A phenylalanine in a loop of bacterial acylphosphatase is the landmark of this site, and the starting nanobody gathers framework and CDR side chains around it. The structures and binding effects described here are all computed, with nothing measured.

The target sequence: MNARAVREYALIEGEVQGVGFRWFVRSCALRFSLTGWVRNRCDGAVELEAQGEPAALEAFFELVREGPRFAEVRSLTRRRVGIESGYHFEIVF

The starting nanobody: QLQLVESGGGLVQAGGSMRLSCAASRNYPMSAAGWHRQAPGKQRELVAVIRAVSTGAADSVKGRFTISRDNTKNTVYLQMNSLKVEDTAVYYCAAVIKARDRAYWGQGTQVTVSS

Computed backbone of the complex, before any changes:
Amino acid sequence: MNARAVREYALIEGEVQGVGFRWFVRSCALRFSLTGWVRNRCDGAVELEAQGEPAALEAFFELVREGPRFAEVRSLTRRRVGIESGYHFEIVF
Amino acid sequence: QLQLVESGGGLVQAGGSMRLSCAASRNYPMSAAGWHRQAPGKQRELVAVIRAVSTGAADSVKGRFTISRDNTKNTVYLQMNSLKVEDTAVYYCAAVIKARDRAYWGQGTQVTVSS
Repeated sequence: MNARAVREYALIEGEVQGVGFRWFVRSCALRFSLTGWVRNRCDGAVELEAQGEPAALEAFFELVREGPRFAEVRSLTRRRVGIESGYHFEIVF
Repeated sequence: QLQLVESGGGLVQAGGSMRLSCAASRNYPMSAAGWHRQAPGKQRELVAVIRAVSTGAADSVKGRFTISRDNTKNTVYLQMNSLKVEDTAVYYCAAVIKARDRAYWGQGTQVTVSS
């Protein structure tokens, strides 16, 4: 039962596109059993929604804030959004 | 199957130069690429990176190592000058394939700098 699940939207700015960021995010999300999605924005940012246990989300965002080795994360903002049904974490193109 | 083909490396005397090359085996365009190195008993560290609009290098190699790329050959180069014994390490190429937004690693190339 996932009664304690929460869902967050996040916007990541910096040197974050074309550096393996979306694959990195998906890998982290799968490791923490999160559902949601990640995609590139046209303005150069990466955006995502992730859903799961609050402690798992905190651990996930610590890795995302660090980013993959070629990335430079200059800003990460988060906000709570509504729960959605689903059991996958997908890269949206 | 996607593979990174590394070349260059070997034994060189201190003060010498060497060029490493890294190419995608199936001509998949790279969006970013670079080298990491790992000396015995040390953790792997980033040496240099080339992105679409920027490059970067570790402080320990700035002014001595230059990263560049040839998009027509889908190849990235690391020119290493003024080599020091402490540059001795296994050098690993990594590249992000644009269509996959995923990093791939090479098998590593030994660089040994003798005094």

Numbering runs sequentially along each chain, without an antibody scheme. That phenylalanine is target F70, beside R69; the site also takes in E15 on a strand, and a loop, G18 to G20, leading into helical F21, R22 and W23. Each round mutates the parent, meaning the best binder so far.

## Round 1: positions 51 and 96

R to M at position 51 comes with V to L at position 96. In CDR2, R51 rests against target E15 and hydrogen-bonds to the F70 backbone; in CDR3, V96 contacts target V19, G20 and F70. Predicted affinity falls steeply. No reliable pose emerges, and lost charge, added bulk or both could be responsible.

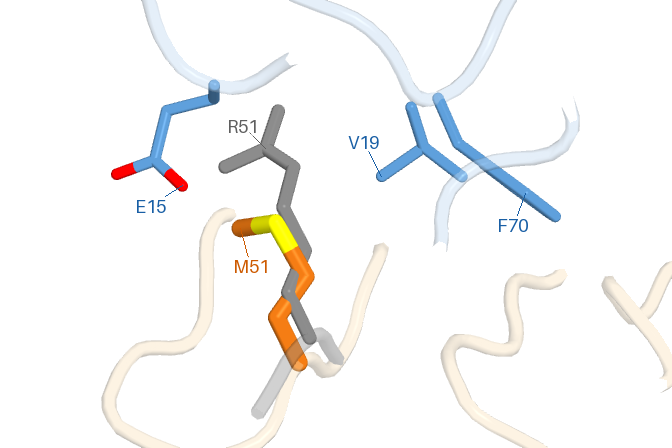
R to M at position 51, overlaid on the parent's pose near target E15, V19 and F70, with the old side chain gray, the new one orange and target residues blue. Here and below, any dashes link polar atoms that lie close in one sampled model; the discussion ignores those that don't recur across predictions.

## Round 2: position 102

The mutation is R to E at position 102, where the CDR3 arginine lies against target W23. The modelled interface deteriorates. The glutamate cannot be placed with confidence, but an aromatic face generally suits a cation better than an anion.

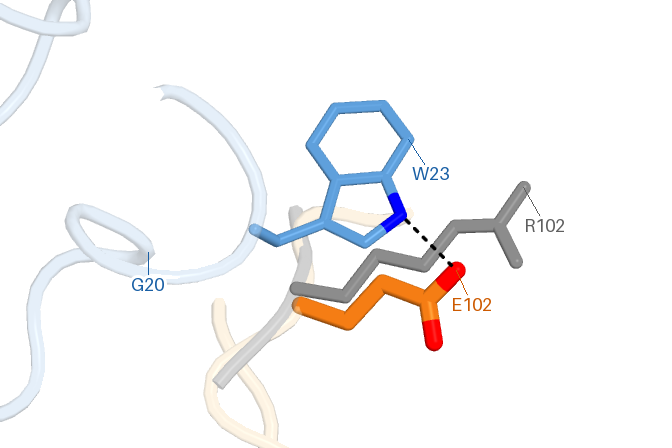
R to E at position 102, with target G20 and W23.

## Round 3: position 34

G to E at position 34 replaces a CDR1 glycine that just grazes target F70. The result is a large fall in predicted affinity. The pose is uncertain; there may simply be no room for glutamate here.

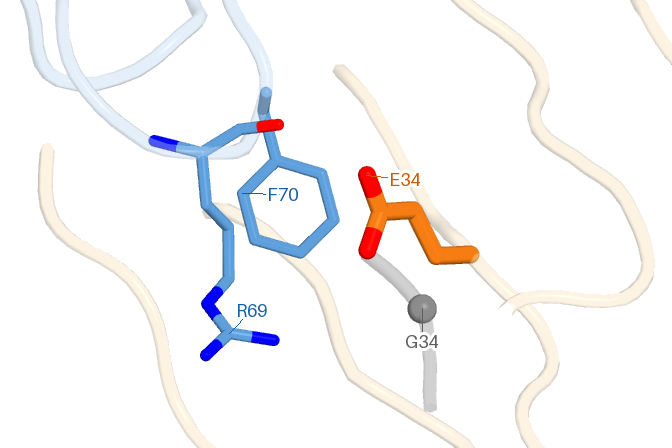
G to E at position 34, with target R69 and F70.

## Round 4: position 101

D to Y at position 101 replaces a CDR3 aspartate that hydrogen-bonds to the backbone of target G20, F21 and R22 and forms a salt bridge with R22. The modelled interface deteriorates sharply, leaving no dependable pose. A carboxylate suits the exposed amides at the start of a helix, and tyrosine probably cannot stand in for it.

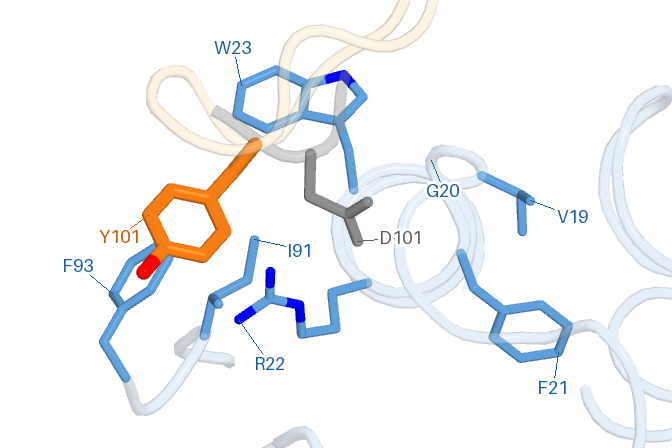
D to Y at position 101, overlaid on the parent's pose near target V19 to W23 and F93.

## Round 5: position 102

R to V at position 102 puts a small hydrophobic residue where arginine meets target W23. Predicted affinity falls. The new contacts are unresolved, though valine, like glutamate, may miss arginine's reach and positive charge.

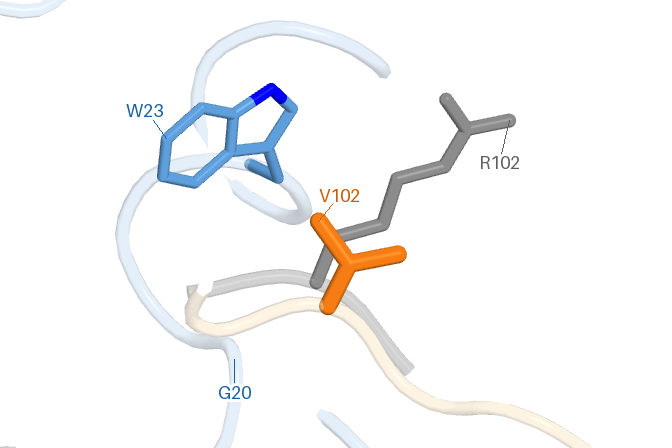
R to V at position 102, with target G20 and W23.

## Round 6: positions 30 and 100

M to I at position 30, in CDR1, accompanies R to F at position 100, in CDR3. Neither old residue touches the target consistently. The modelled interface improves, and both mutations enter the parent. Binder I30 still makes no steady contact and F100 only brushes target W23, so the contacts do not explain the gain, and neither mutation can be credited alone.

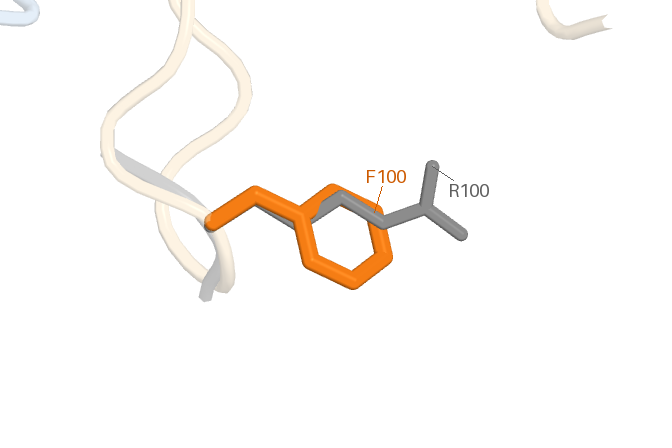
R to F at position 100, with no target residue near enough to draw.

## Round 7: position 102

R to E at position 102 is now made in the new parent, whose arginine still leans on target W23. This time predicted affinity falls a long way. There is no trustworthy pose, but the result again suggests a preference for a long cation beside the ring.

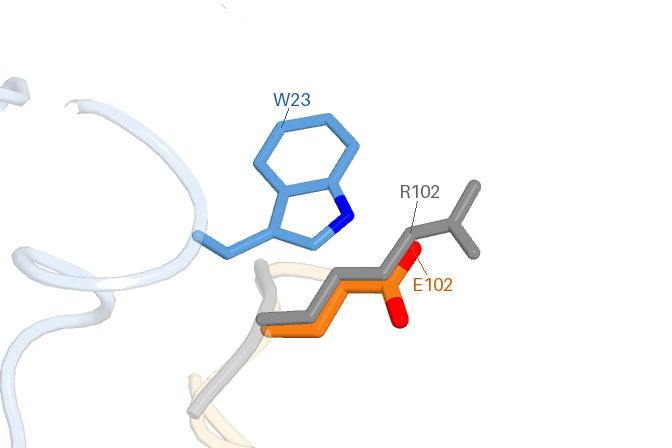
R to E at position 102, with target W23.

## Round 8: position 51

Next is R to N at position 51. In this parent the arginine contacts target E15 and V19, forms salt bridges with E15 and E72, and hydrogen-bonds to the F70 backbone. The modelled interface deteriorates badly and the pose becomes doubtful. Short, neutral asparagine presumably cannot serve this acidic patch.

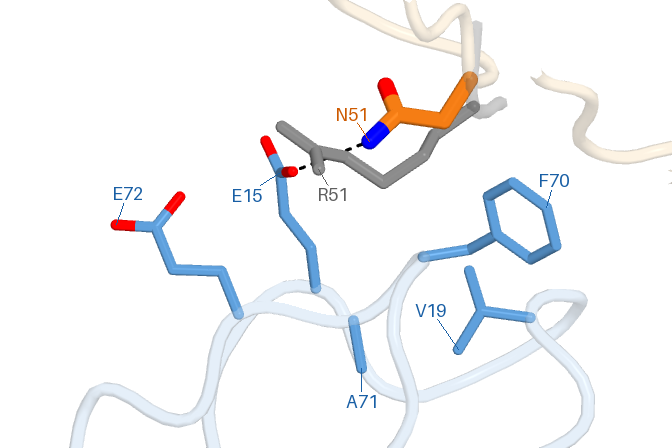
R to N at position 51, with target E15, V19, F70 and E72.

## Round 9: position 101

D to S at position 101 puts a hydroxyl in place of the carboxylate that engages target R22 and the G20 to R22 backbone. A steep fall in predicted affinity follows, with no settled pose. Since a small residue suffers as a large one does, bulk alone is unlikely to be the trouble.

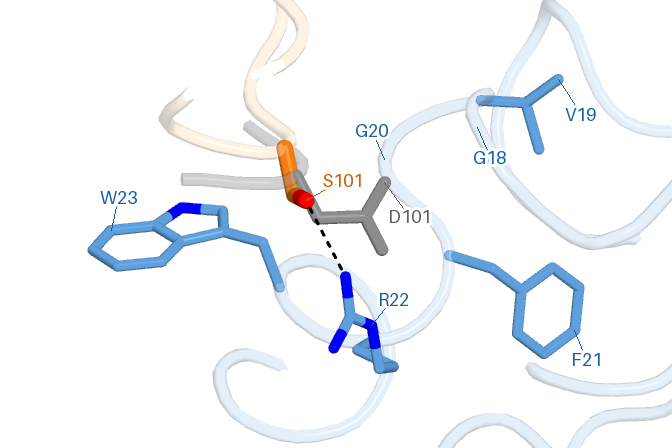
D to S at position 101, with target G18 to W23.

## Round 10: position 51

R to K at position 51 changes the side chain that meets target E15, V19, E72 and the F70 backbone. Predicted affinity rises, and K51 is carried forward. Lysine keeps the salt bridges and the backbone hydrogen bond, but the packing on target E15 and V19 goes, as does a hydrogen bond from binder S54 to E15. Retained charge plausibly explains why lysine is tolerated; the contacts do not show why it is preferred.

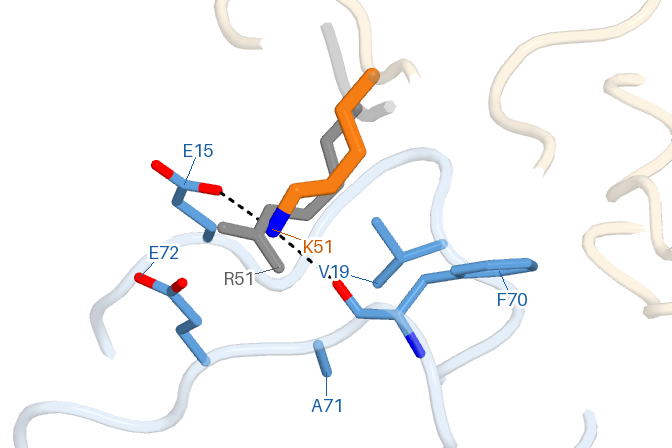
R to K at position 51, with target E15, V19, F70 and E72.

## Round 11: position 34

G to Y at position 34 adds a ring where glycine lightly touches target F70. The modelled interface deteriorates severely. No convincing pose is found, and with glutamate and tyrosine both disfavored, crowding is the likeliest common cause.

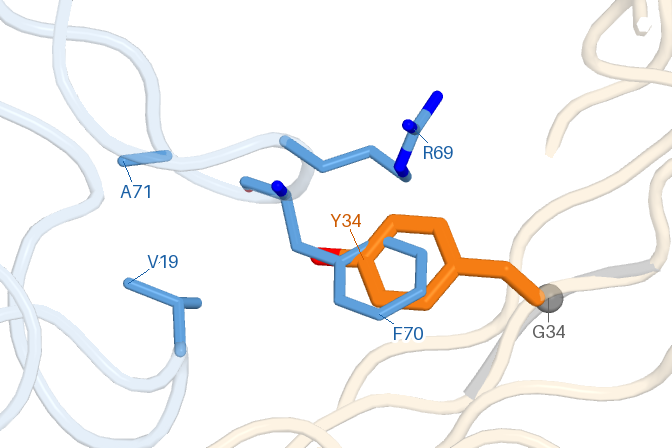
G to Y at position 34, overlaid on the parent's pose near target V19, R69 and F70.

## Round 12: position 31

S to K at position 31 alters a CDR1 serine that sits against target G18 and hydrogen-bonds to its backbone. Predicted affinity falls heavily. Lysine's placement is uncertain, but so close an approach to the main chain probably calls for a short side chain.

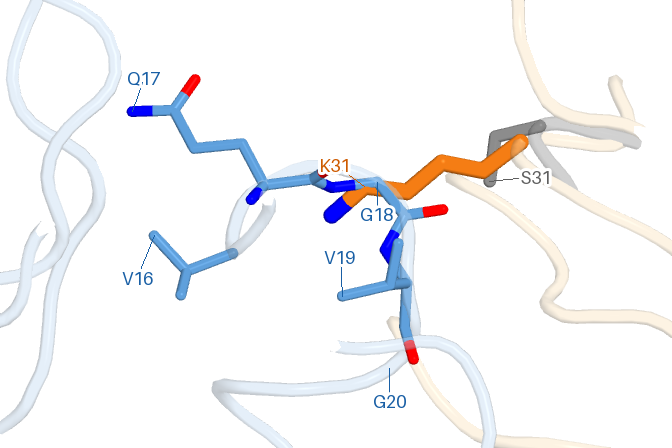
S to K at position 31, overlaid on the parent's pose near target V16 to G20.

## Round 13: position 101

D to L at position 101 offers a similarly branched but nonpolar side chain where aspartate binds target G20, F21 and R22. The modelled interface deteriorates greatly, and no clear pose remains. Shape without hydrogen bonding or charge appears insufficient.

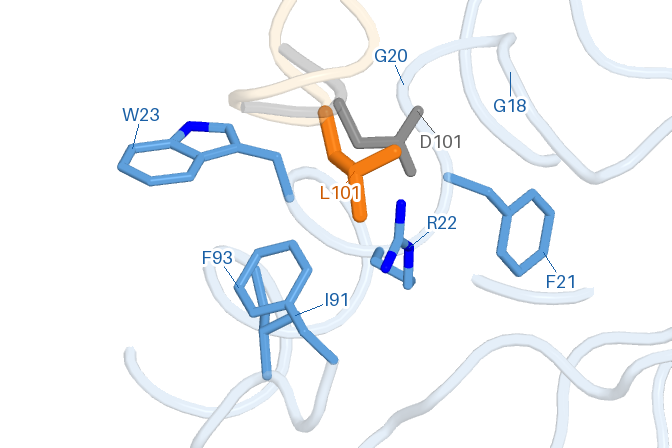
D to L at position 101, overlaid on the parent's pose near target G20 to W23 and F93.

## Round 14: position 94

A to E at position 94 lengthens a CDR3 residue that rests on target F70. Predicted affinity rises substantially, and E94 joins the parent. The glutamate keeps the F70 contact, lies along target R69 and forms a salt bridge with it, while binder W105 loses its R69 contact. The new charge pair likely outweighs that loss.

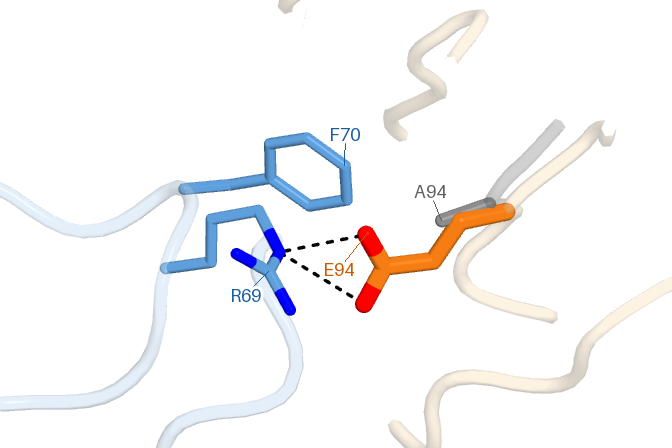
A to E at position 94, with target R69 and F70.

## Round 15: position 51

K to V at position 51 replaces a lysine that now pairs with target E15, touches F70 and hydrogen-bonds to its backbone. There is a large deterioration in the modelled interface, with no secure pose. Valine, like methionine and asparagine, lacks the positive charge this spot seems to need.

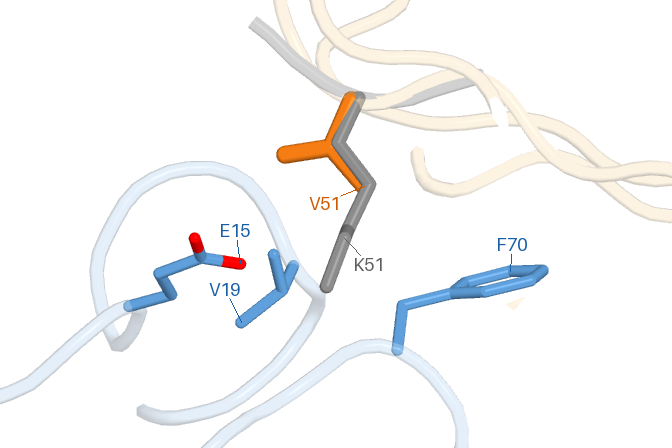
K to V at position 51, overlaid on the parent's pose near target E15, V19 and F70.

## Round 16: positions 33 and 101

A to K at position 33 is paired with D to E at position 101. In CDR1, A33 skims target F70, while D101 holds target G20 to R22. Predicted affinity falls sharply, and the contacts cannot be read reliably. Lysine may crowd F70, or glutamate may be too long for the helix start; the two effects cannot be separated.

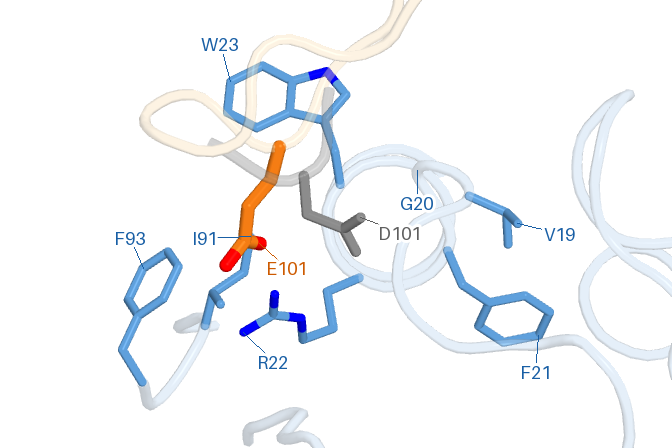
D to E at position 101, overlaid on the parent's pose near target V19 to W23 and F93.

## Round 17: positions 94 and 102

E to Q at position 94 comes with R to V at position 102. Binder E94 touches target F70 and pairs with R69, and binder R102 lies on target W23. The modelled interface deteriorates drastically, without a credible pose. Glutamine cannot form the salt bridge, but valine is already unfavorable alone in round 5, so each one's share is unknown.

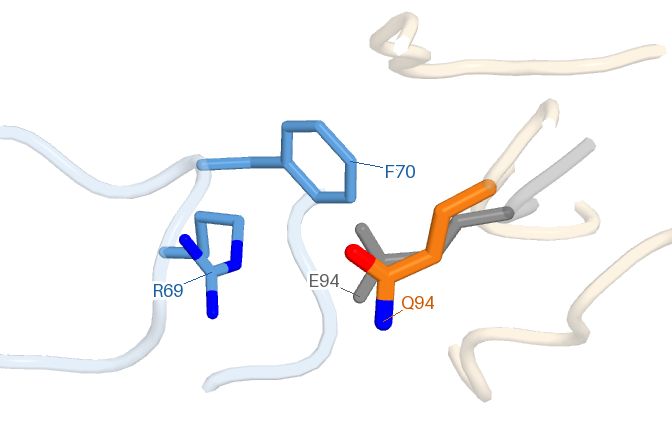
E to Q at position 94, with target R69 and F70.

## What this target wants

The best design is the round 14 variant, carrying I30, K51, E94 and F100. Its interface is confidently modelled, and its predicted affinity is far above that of the start.

Its sequence: QLQLVESGGGLVQAGGSMRLSCAASRNYPISAAGWHRQAPGKQRELVAVIKAVSTGAADSVKGRFTISRDNTKNTVYLQMNSLKVEDTAVYYCEAVIKAFDRAYWGQGTQVTVSS

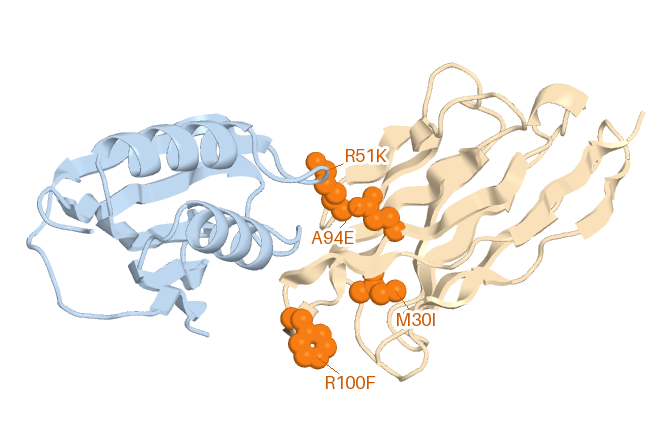
The whole final complex, with the target pale blue, the binder pale orange and side chains that differ from the start as orange spheres.

The predictions favor matched charges around a snug seat for target F70. They prefer aspartate at binder position 101, for target R22 and the backbone where the helix begins, and glutamate at 94, for target R69. Position 51 does best with a long cation facing target E15 and the F70 backbone, lysine ahead of arginine, and position 102 with arginine against target W23.

Binder A32, V49 and V96 supply nonpolar contact with F70, though none is varied alone, and the small, polar S31 meets target G18. Binder I30 and F100 are favored as a pair, for reasons that remain unclear.

The predictions argue against large side chains at 34, lysine at 31, neutral residues at 51 or 101, and glutamate or valine at 102.